# Mutating a minibinder against RNA 2',3'-cyclic phosphodiesterase

The target is RNA 2',3'-cyclic phosphodiesterase from Gammaproteobacteria.

Target sequence: MSEERYFFALWPDETVRYRLSTLAHTSEPGEGRRHNAKDLHMTLVFLGQIAPSQKRCIEDVADGIRGAPIELSIDRTGYWSRPRIFWASPGETPPALSQLVVDLNNGLTGCGHEPEERSYKPHVTLYRKARRVVPQQLAEPIVWQVNEFVLASSANPGSSGTRYQVLRRWALG

Starting binder: SDDEEKLAFAAQIQAMIDNAGTTAEEAYQFIKDYADEIKGQNQELYHDLKGLLKALEAGEDPREVLEVFLELYIEYVL

Folding the sequences together gives this model.
């Protein structure tokens, strides 16, 4: 059975990726599996396995999105003990980000996707299987100018540890 | 410690597997409670847990479903 899983996400450019990767290195939780810098992202909507006929439907939804550009200020780290995830996030979710997630979920209902709106917690996973680390407020927030969103997949655990690939991009604004 | 808590949770899953009296309803609620807690924190894991809940709804053996739950917990968390 295909193990490929699809999701919509925000994907950092090289500058933001470097800053997030540096944050992960300097924050080392003592244990855990650090995400490869090229795998760093912020999920918008997770779709899971998708039939080939559904893939066109989800891309048509994305084609219709008319979202505004988003300014993210990644200003803190945190830890979720239940899934053992060490992450970075904005302190407050920008309204444009919330609207993008709502618009995607609403459109995707027409493709058979059940919305999960109340559970959206914007974050960038830095480590999996992490030990608890004290949450930090960043002295210098990582500013992320978001002008696009992507469709990505978890195609294959890469030979170098890469887990995801970007399939398509859509502009915001 | 987080390690001790995570090992204790895995042991709790194992205890349900080992208990011949565990019902499908008990397995369902146990998995659902965990899934609901991590919803939005790990969407890949949540997706897999929803699949397990559907398997229980379809009448699959609760012991087999709990064994998969333990495997997922080990893979994603432990």
């Amino acid at each position: 059975m295909s193990e490929e899983r699809y999701f919509f996400a925000l994907w950092p450019d090289e500058t933001v990726r470097y800053r997030l990767s540096t944050l992960a290195h300097t924050s080392e939780p003592g244990e855990g599996r650090r995400h490869n810098a090229k795998d760093l992202h912020m999920t918008l909507v997770f779709l899971g396995q998708i039939a080939p006929s559904q893939k066109r439907c989800i891309e048509d939804v994305a084609d219709g999105i008319r979202g505004a550009p988003i300014e993210l200020s990644i200003d803190r780290t945190g830890y979720w003990s239940r899934p053992r995830i060490f992450w970075a996030s904005p302190g407050e979710t920008p309204p444009a980000l919330s609207q993008l997630v709502v618009d995607l979920n609403n459109g995707l209902t027409g493709c058979g996707h059940e919305p999960e709106e109340r559970s959206y917690k914007p974050h960038v996973t830095l480590y999996r299987k992490a030990r608890r680390v004290v949450p930090q407020q960043l002295a210098e927030p990582i500013v992320w100018q978001v002008n696009e969103f992507v469709l990505a997949s978890s195609a294959n655990p890469g030979s170098s540890g890469t887990r995801y690939q970007v399939l398509r991009r859509w502009a915001l604004g | 410690s987080d390690d001790e808590e995570k090992l204790a949770f895995a042991a709790q899953i194992q205890a349900m597997i080992d208990n011949a009296g565990t019902t499908a309803e008990e397995a369902y609620q146990f998995i659902k409670d965990y899934a609901d807690e991590i919803k939005g924190q790990n969407q890949e894991l949540y997706h897999d847990l929803k699949g397990l809940l559907k398997a229980l709804e379809a009448g699959e053996d609760p012991r087999e479903v709990l064994e998969v739950f333990l495997e997922l917990y080990i893979e994603y968390v432990l």

All structures and effects on binding are computed, not measured.

## Helices 1 and 2 and the target's arginines

Q: What happens when the starting binder, the first template, takes D2Q and I38L?

A: The pair is predicted to impair binding. In the template, binder D2 hydrogen-bonds to target Y79 and the R132 backbone, while binder I38 rests against target R82 and P83. The mutant cannot be placed reliably, so neither mutation can be singled out.

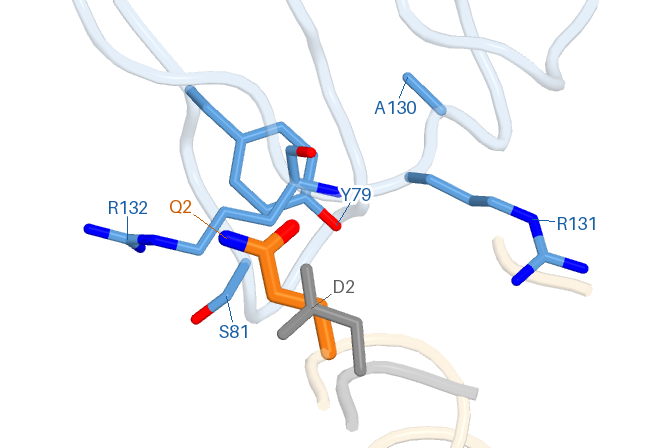
D2Q overlaid on the template's pose near target Y79 and R132, with the old side chain gray, the new one orange and target residues blue. Each close-up shows one of several predicted models, with close polar atoms joined by dashes; the text counts only contacts that most of the models share.

Q: How does K6Q, in helix 1, fare?

A: It is predicted to boost binding greatly, and this mutant becomes the template. Both lysine and glutamine hydrogen-bond to the backbone of target S81 and lie against target R84, so the benefit may come from removing a positive charge beside an arginine. Elsewhere, binder Q41 gains a hydrogen bond to target H123, binder E44 trades target Y164 for R5, and binder L78 loses its bond to target R84.

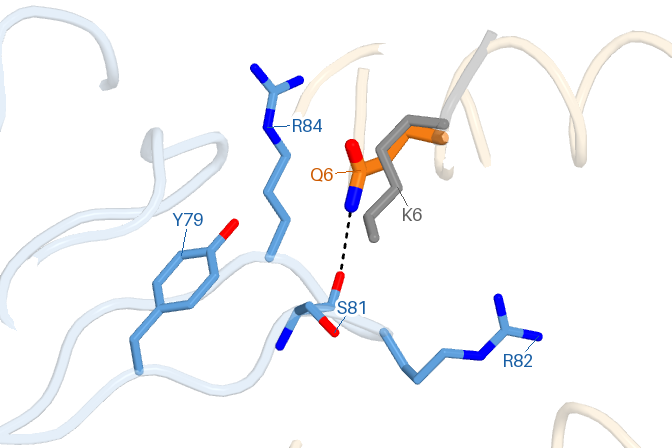
K6Q beside target S81 and R84.

Q: What does Y34E do in helix 2?

A: It comes out far behind in the prediction. Glutamate forms a salt bridge with target R82 but gives up tyrosine's hydrogen bond to that residue's backbone, and binder Q41, Q43 and E44 each lose a polar contact. The tyrosine may help seat the binder in a way that charge pairing cannot.

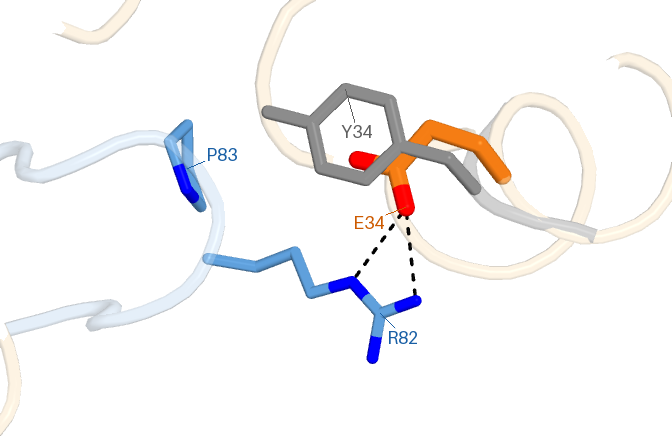
Y34E with target R82 and P83.

## The central loop and acidic positions on the helices

Q: How do D2E and D48A perform together?

A: They are predicted to diminish binding. Binder E2 keeps the aspartate's hydrogen bond and salt bridge to target R132, whereas A48, in helix 3, forfeits a salt bridge to target R5. That loss is the likelier cause, though it is not isolated here.

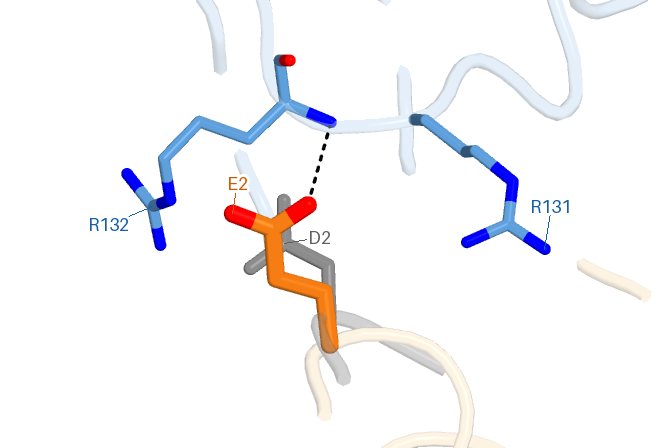
D2E next to target R131 and R132.

Q: What about Q12E with E75K?

A: This mutant is predicted to be very harmful to binding. Binder Q12, in helix 1, has no lasting target contact, and E75, in helix 4, bonds to target K129 through its own backbone. The mutant has no dependable placement, and the old contacts do not explain why.

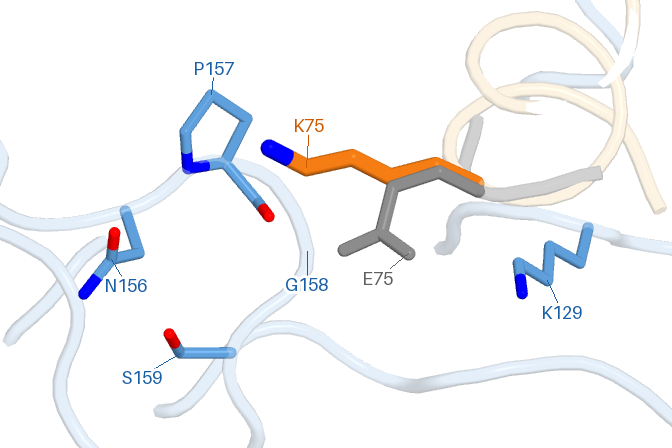
E75K superimposed on the template's pose, near target K129 and N156 to S159.

Q: What follows from pairing D2E with the loop mutation Q41V?

A: Predicted binding is sharply impaired. Binder Q41 lies against target W80 and P83; valine keeps W80 and the backbone bond to target H123, but exchanges P83 for I85. Binder E2 now only grazes target R131 and R132. Either change could contribute.

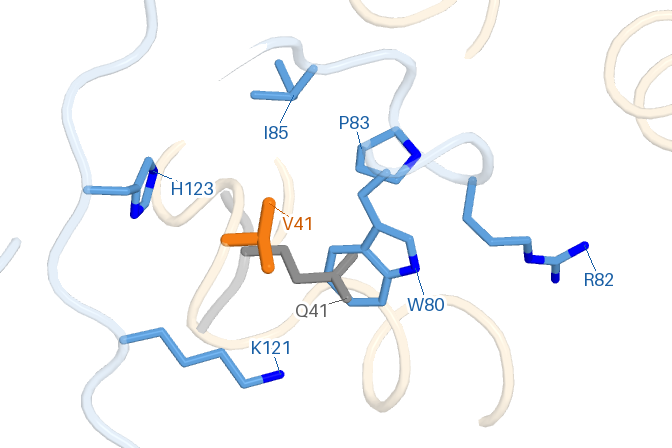
Q41V among target W80, P83, I85 and H123.

Q: And S1H with Q41I?

A: The mutant falls far behind the template in the prediction. Binder S1 only brushes target R131, while Q41 sits well within the interface. No trustworthy arrangement emerges for the mutant. A beta-branched side chain may suit position 41 poorly, although neither valine nor isoleucine is tested alone.

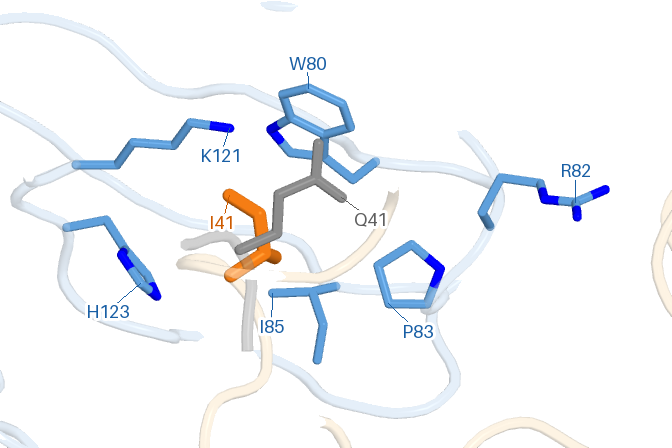
Q41I with target W80, P83 and H123.

## Helix 3 and target R5 and F46

Q: What is the effect of E44Y and K50Y?

A: Together they are predicted to diminish binding severely. Binder E44 forms salt bridges with target R5 and R163, and binder K50 forms one with target E116. The new Y44 settles against target F7, F46 and Y164, while Y50 finds no stable partner. Aromatic contact apparently does not repay the lost charge pairs.

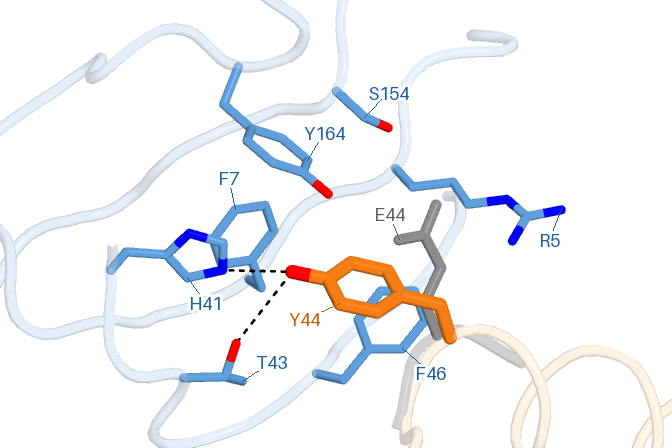
E44Y amid target R5, F7, F46 and Y164.

Q: How does D48N compare with the template?

A: It is predicted to impair binding strongly. Asparagine has nearly the shape of aspartate but lacks the charge for its salt bridge to target R5, and the mutant cannot be positioned with confidence. With the D48A mutant, this suggests that the negative charge matters here.

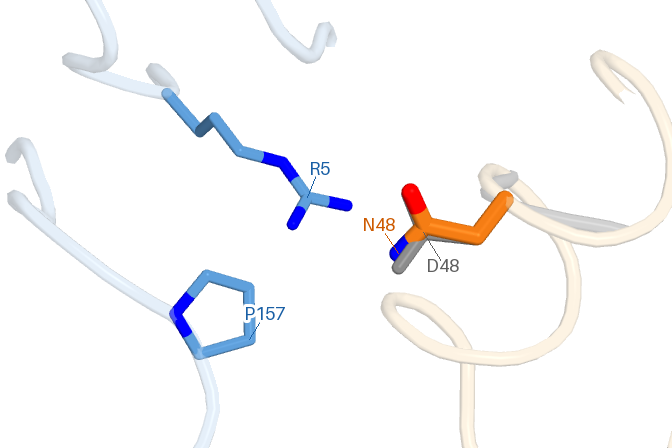
D48N overlaid on the template's pose beside target R5 and P157.

Q: What do Q43D and H47Y bring?

A: They are predicted to improve binding, and both join the template. Binder Y47 keeps histidine's contacts with target F46 and G48, and also reaches target R5 and hydrogen-bonds to the Q49 backbone. Binder D43 stays against F46 but loses a hydrogen bond to its backbone, while binder E44 moves its salt bridge from target R5 to R128 and bonds to Y164 again. Tyrosine's longer reach is a plausible explanation, but the two mutations are not separated.

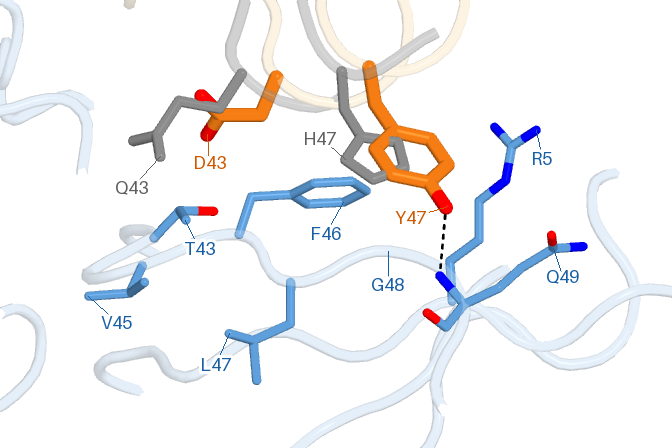
H47Y and Q43D along target R5, F46, G48 and Q49.

## Helix 4 and the middle of the binder

Q: How does the binder respond to I38W and V77A?

A: It comes out far behind in the prediction. Binder I38 and V77 both touch target P83, with I38 also meeting target R82 and V77 meeting R84. The mutant yields no reliable complex. Tryptophan could crowd this patch, or alanine could leave a gap.

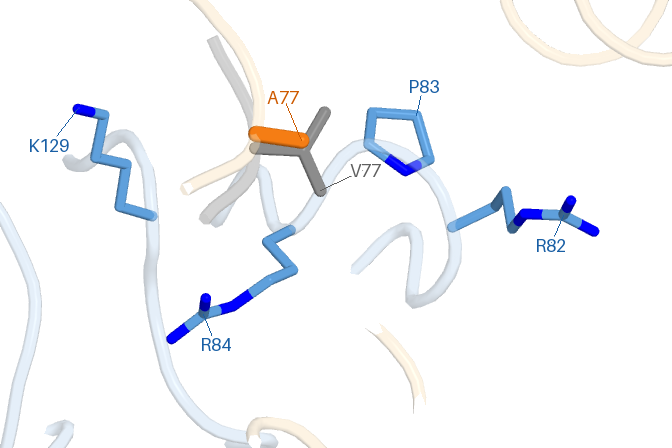
V77A near target R82, P83 and R84.

Q: What happens with Y47Q and Y76R?

A: The pair is predicted to be harmful. Binder Q47 retains target F46 and G48 but loses R5 and the hydrogen bond to Q49. At binder position 76, a tyrosine with only faint contacts becomes a positive charge near target R5. Lost contact and repulsion may both play a part.

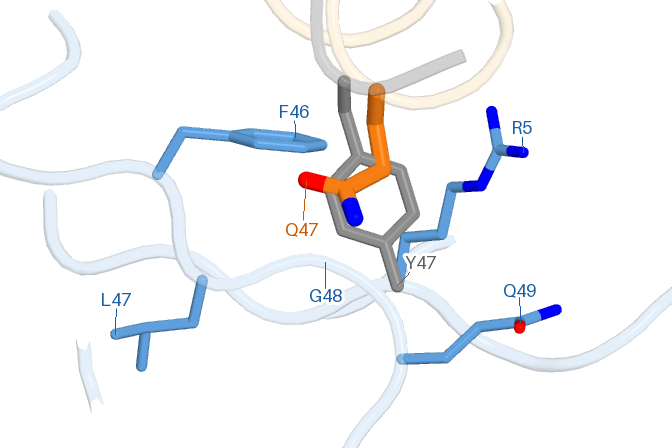
Y47Q with target R5, F46, G48 and Q49.

Q: What does E75K do alone?

A: It is predicted to be harmless, with little change, and is not carried forward. The hydrogen bond to target K129 uses the binder's backbone and survives the charge reversal. The earlier setback may therefore reflect Q12E or the combination, though the template has changed since.

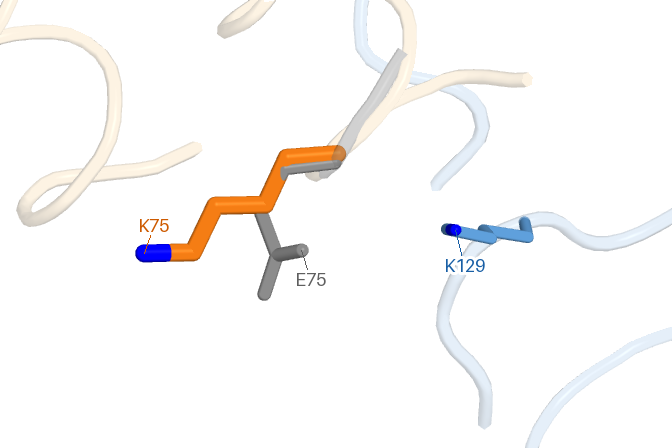
E75K beside target K129.

Q: How does K39E fare in the central loop?

A: Predicted binding is about level, and the template keeps K39. Lysine pairs with target E116 while sitting near the positive R118; glutamate pairs with R118 while sitting near the negative E116. The exchange seems to cancel out, despite new hydrogen bonds to the target backbone at E117 and R118.

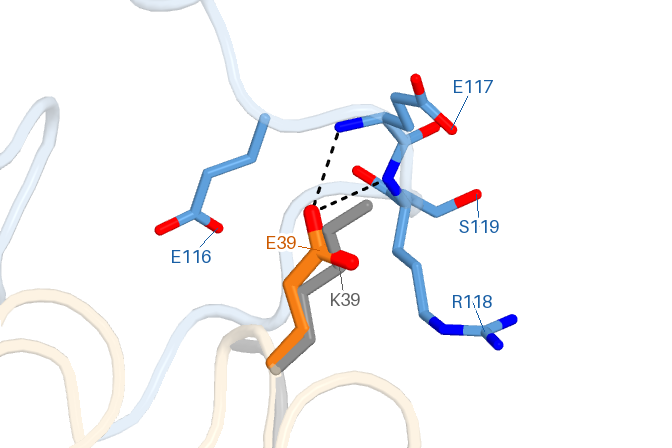
K39E facing target E116, E117 and R118.

Q: What results from E37K with G40K?

A: They are predicted to diminish binding greatly. Binder E37 forms a salt bridge with target R82, and binder G40 skims target W80, K121 and H123. The mutant's placement is uncertain. Both lysines add positive charge near basic residues, and replacing glycine may also strain the loop.

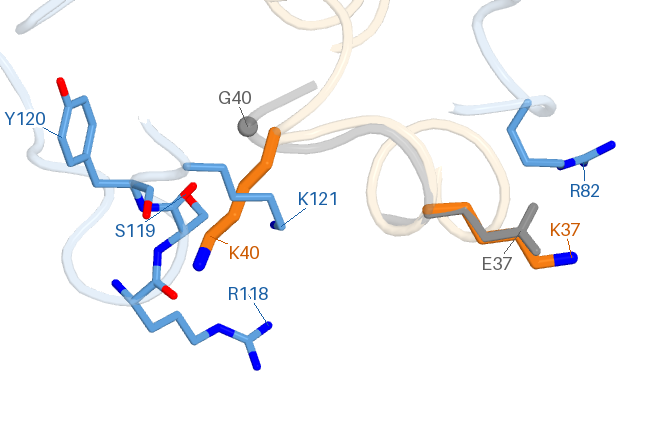
G40K and E37K superimposed on the template's pose near target R82, R118 and K121.

Q: What is the effect of I74T in helix 4?

A: The prediction is essentially unchanged, and I74 stays. With threonine, the backbone hydrogen bond to target K129 fades to a glancing contact, and binder D3 loses its salt bridge to target R131. Neither appears decisive in this setting.

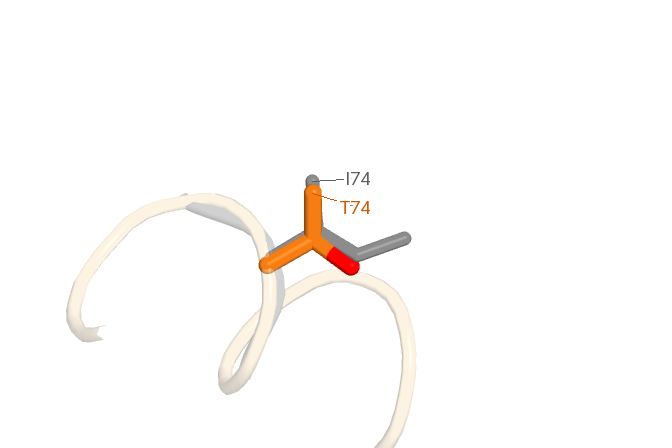
I74T, with no target residue near enough to draw.

## Around target R82 to I85 and R131

Q: How do D3E and N42L perform?

A: This mutant comes out ahead in the prediction and becomes the template. Binder N42 hardly meets target P83, I85 and R128, whereas leucine nestles against the nonpolar P83 and I85. Binder E3 keeps the salt bridge to target R131 and now lies along it, but loses the one to R84 and remains near the like-charged target E31. Binder Q6 and L78 also gain hydrogen bonds, to target Y79 and R84 respectively. Better hydrophobic fit may help, but neither mutation can take sole credit.

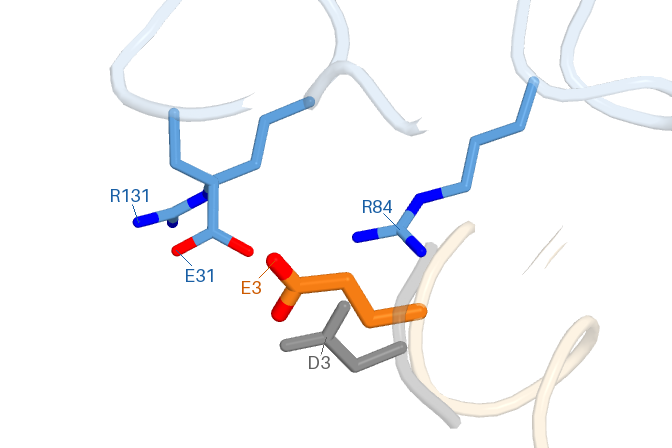
D3E among target E31, R84 and R131.

Q: What about E37K with L42G?

A: The pair is predicted to impair binding severely. Lysine replaces the salt bridge to target R82 with a like-charge encounter. Glycine removes leucine's packing, leaving just a trace of contact with target I85, and binder I38 and Q41 also lose target P83. Repulsion and a looser loop are both plausible causes.

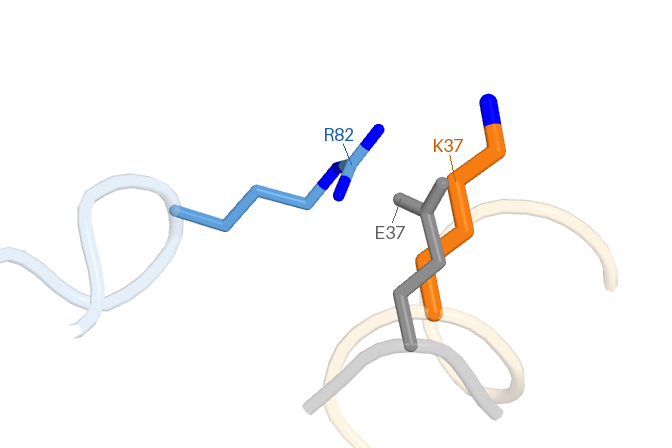
E37K beside target R82.

## The interface as a whole

The best design carries D3E, K6Q, N42L, Q43D and H47Y. It comes out far ahead of the starting binder in the prediction, with a confidently modelled interface.

Final binder: SDEEEQLAFAAQIQAMIDNAGTTAEEAYQFIKDYADEIKGQLDELYYDLKGLLKALEAGEDPREVLEVFLELYIEYVL

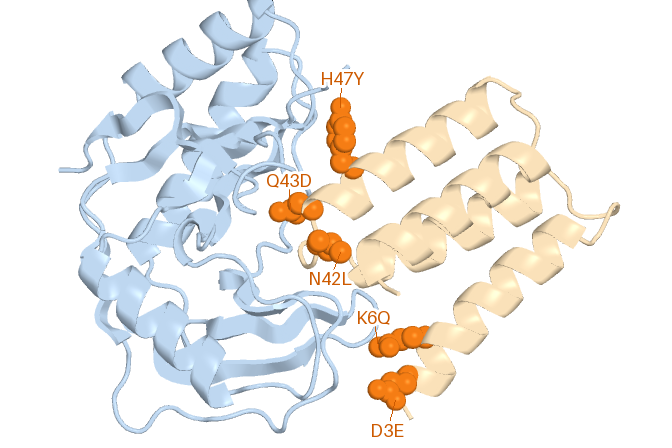
The whole final complex, with the target pale blue, the binder pale orange and side chains that differ from the start as orange spheres.

The predictions favor acidic binder residues facing the target's arginines: D48 at R5, E37 at R82, E44 at R128, D2 at R132 and E3 at R131. The clearest single-mutation evidence supports a charged D48, a neutral Q6 beside target R84, and Y34, whose hydrogen bond to the target R82 backbone seems worth more than a salt bridge.

They also favor medium-sized nonpolar side chains at binder 38, 42 and 77 around target P83, glutamine at 41 against target W80, and tyrosine at 47 reaching from target F46 to Q49. These preferences rest on paired mutations and are less certain. Binder positions 39, 74 and 75 tolerate the single mutations tried.

The predictions disfavor positive charge at binder 6 and loss of the acid at 48. Less directly, they disfavor positive charge at 37 or 76, beta-branching at 41, and resizing the side chains around target P83 drastically.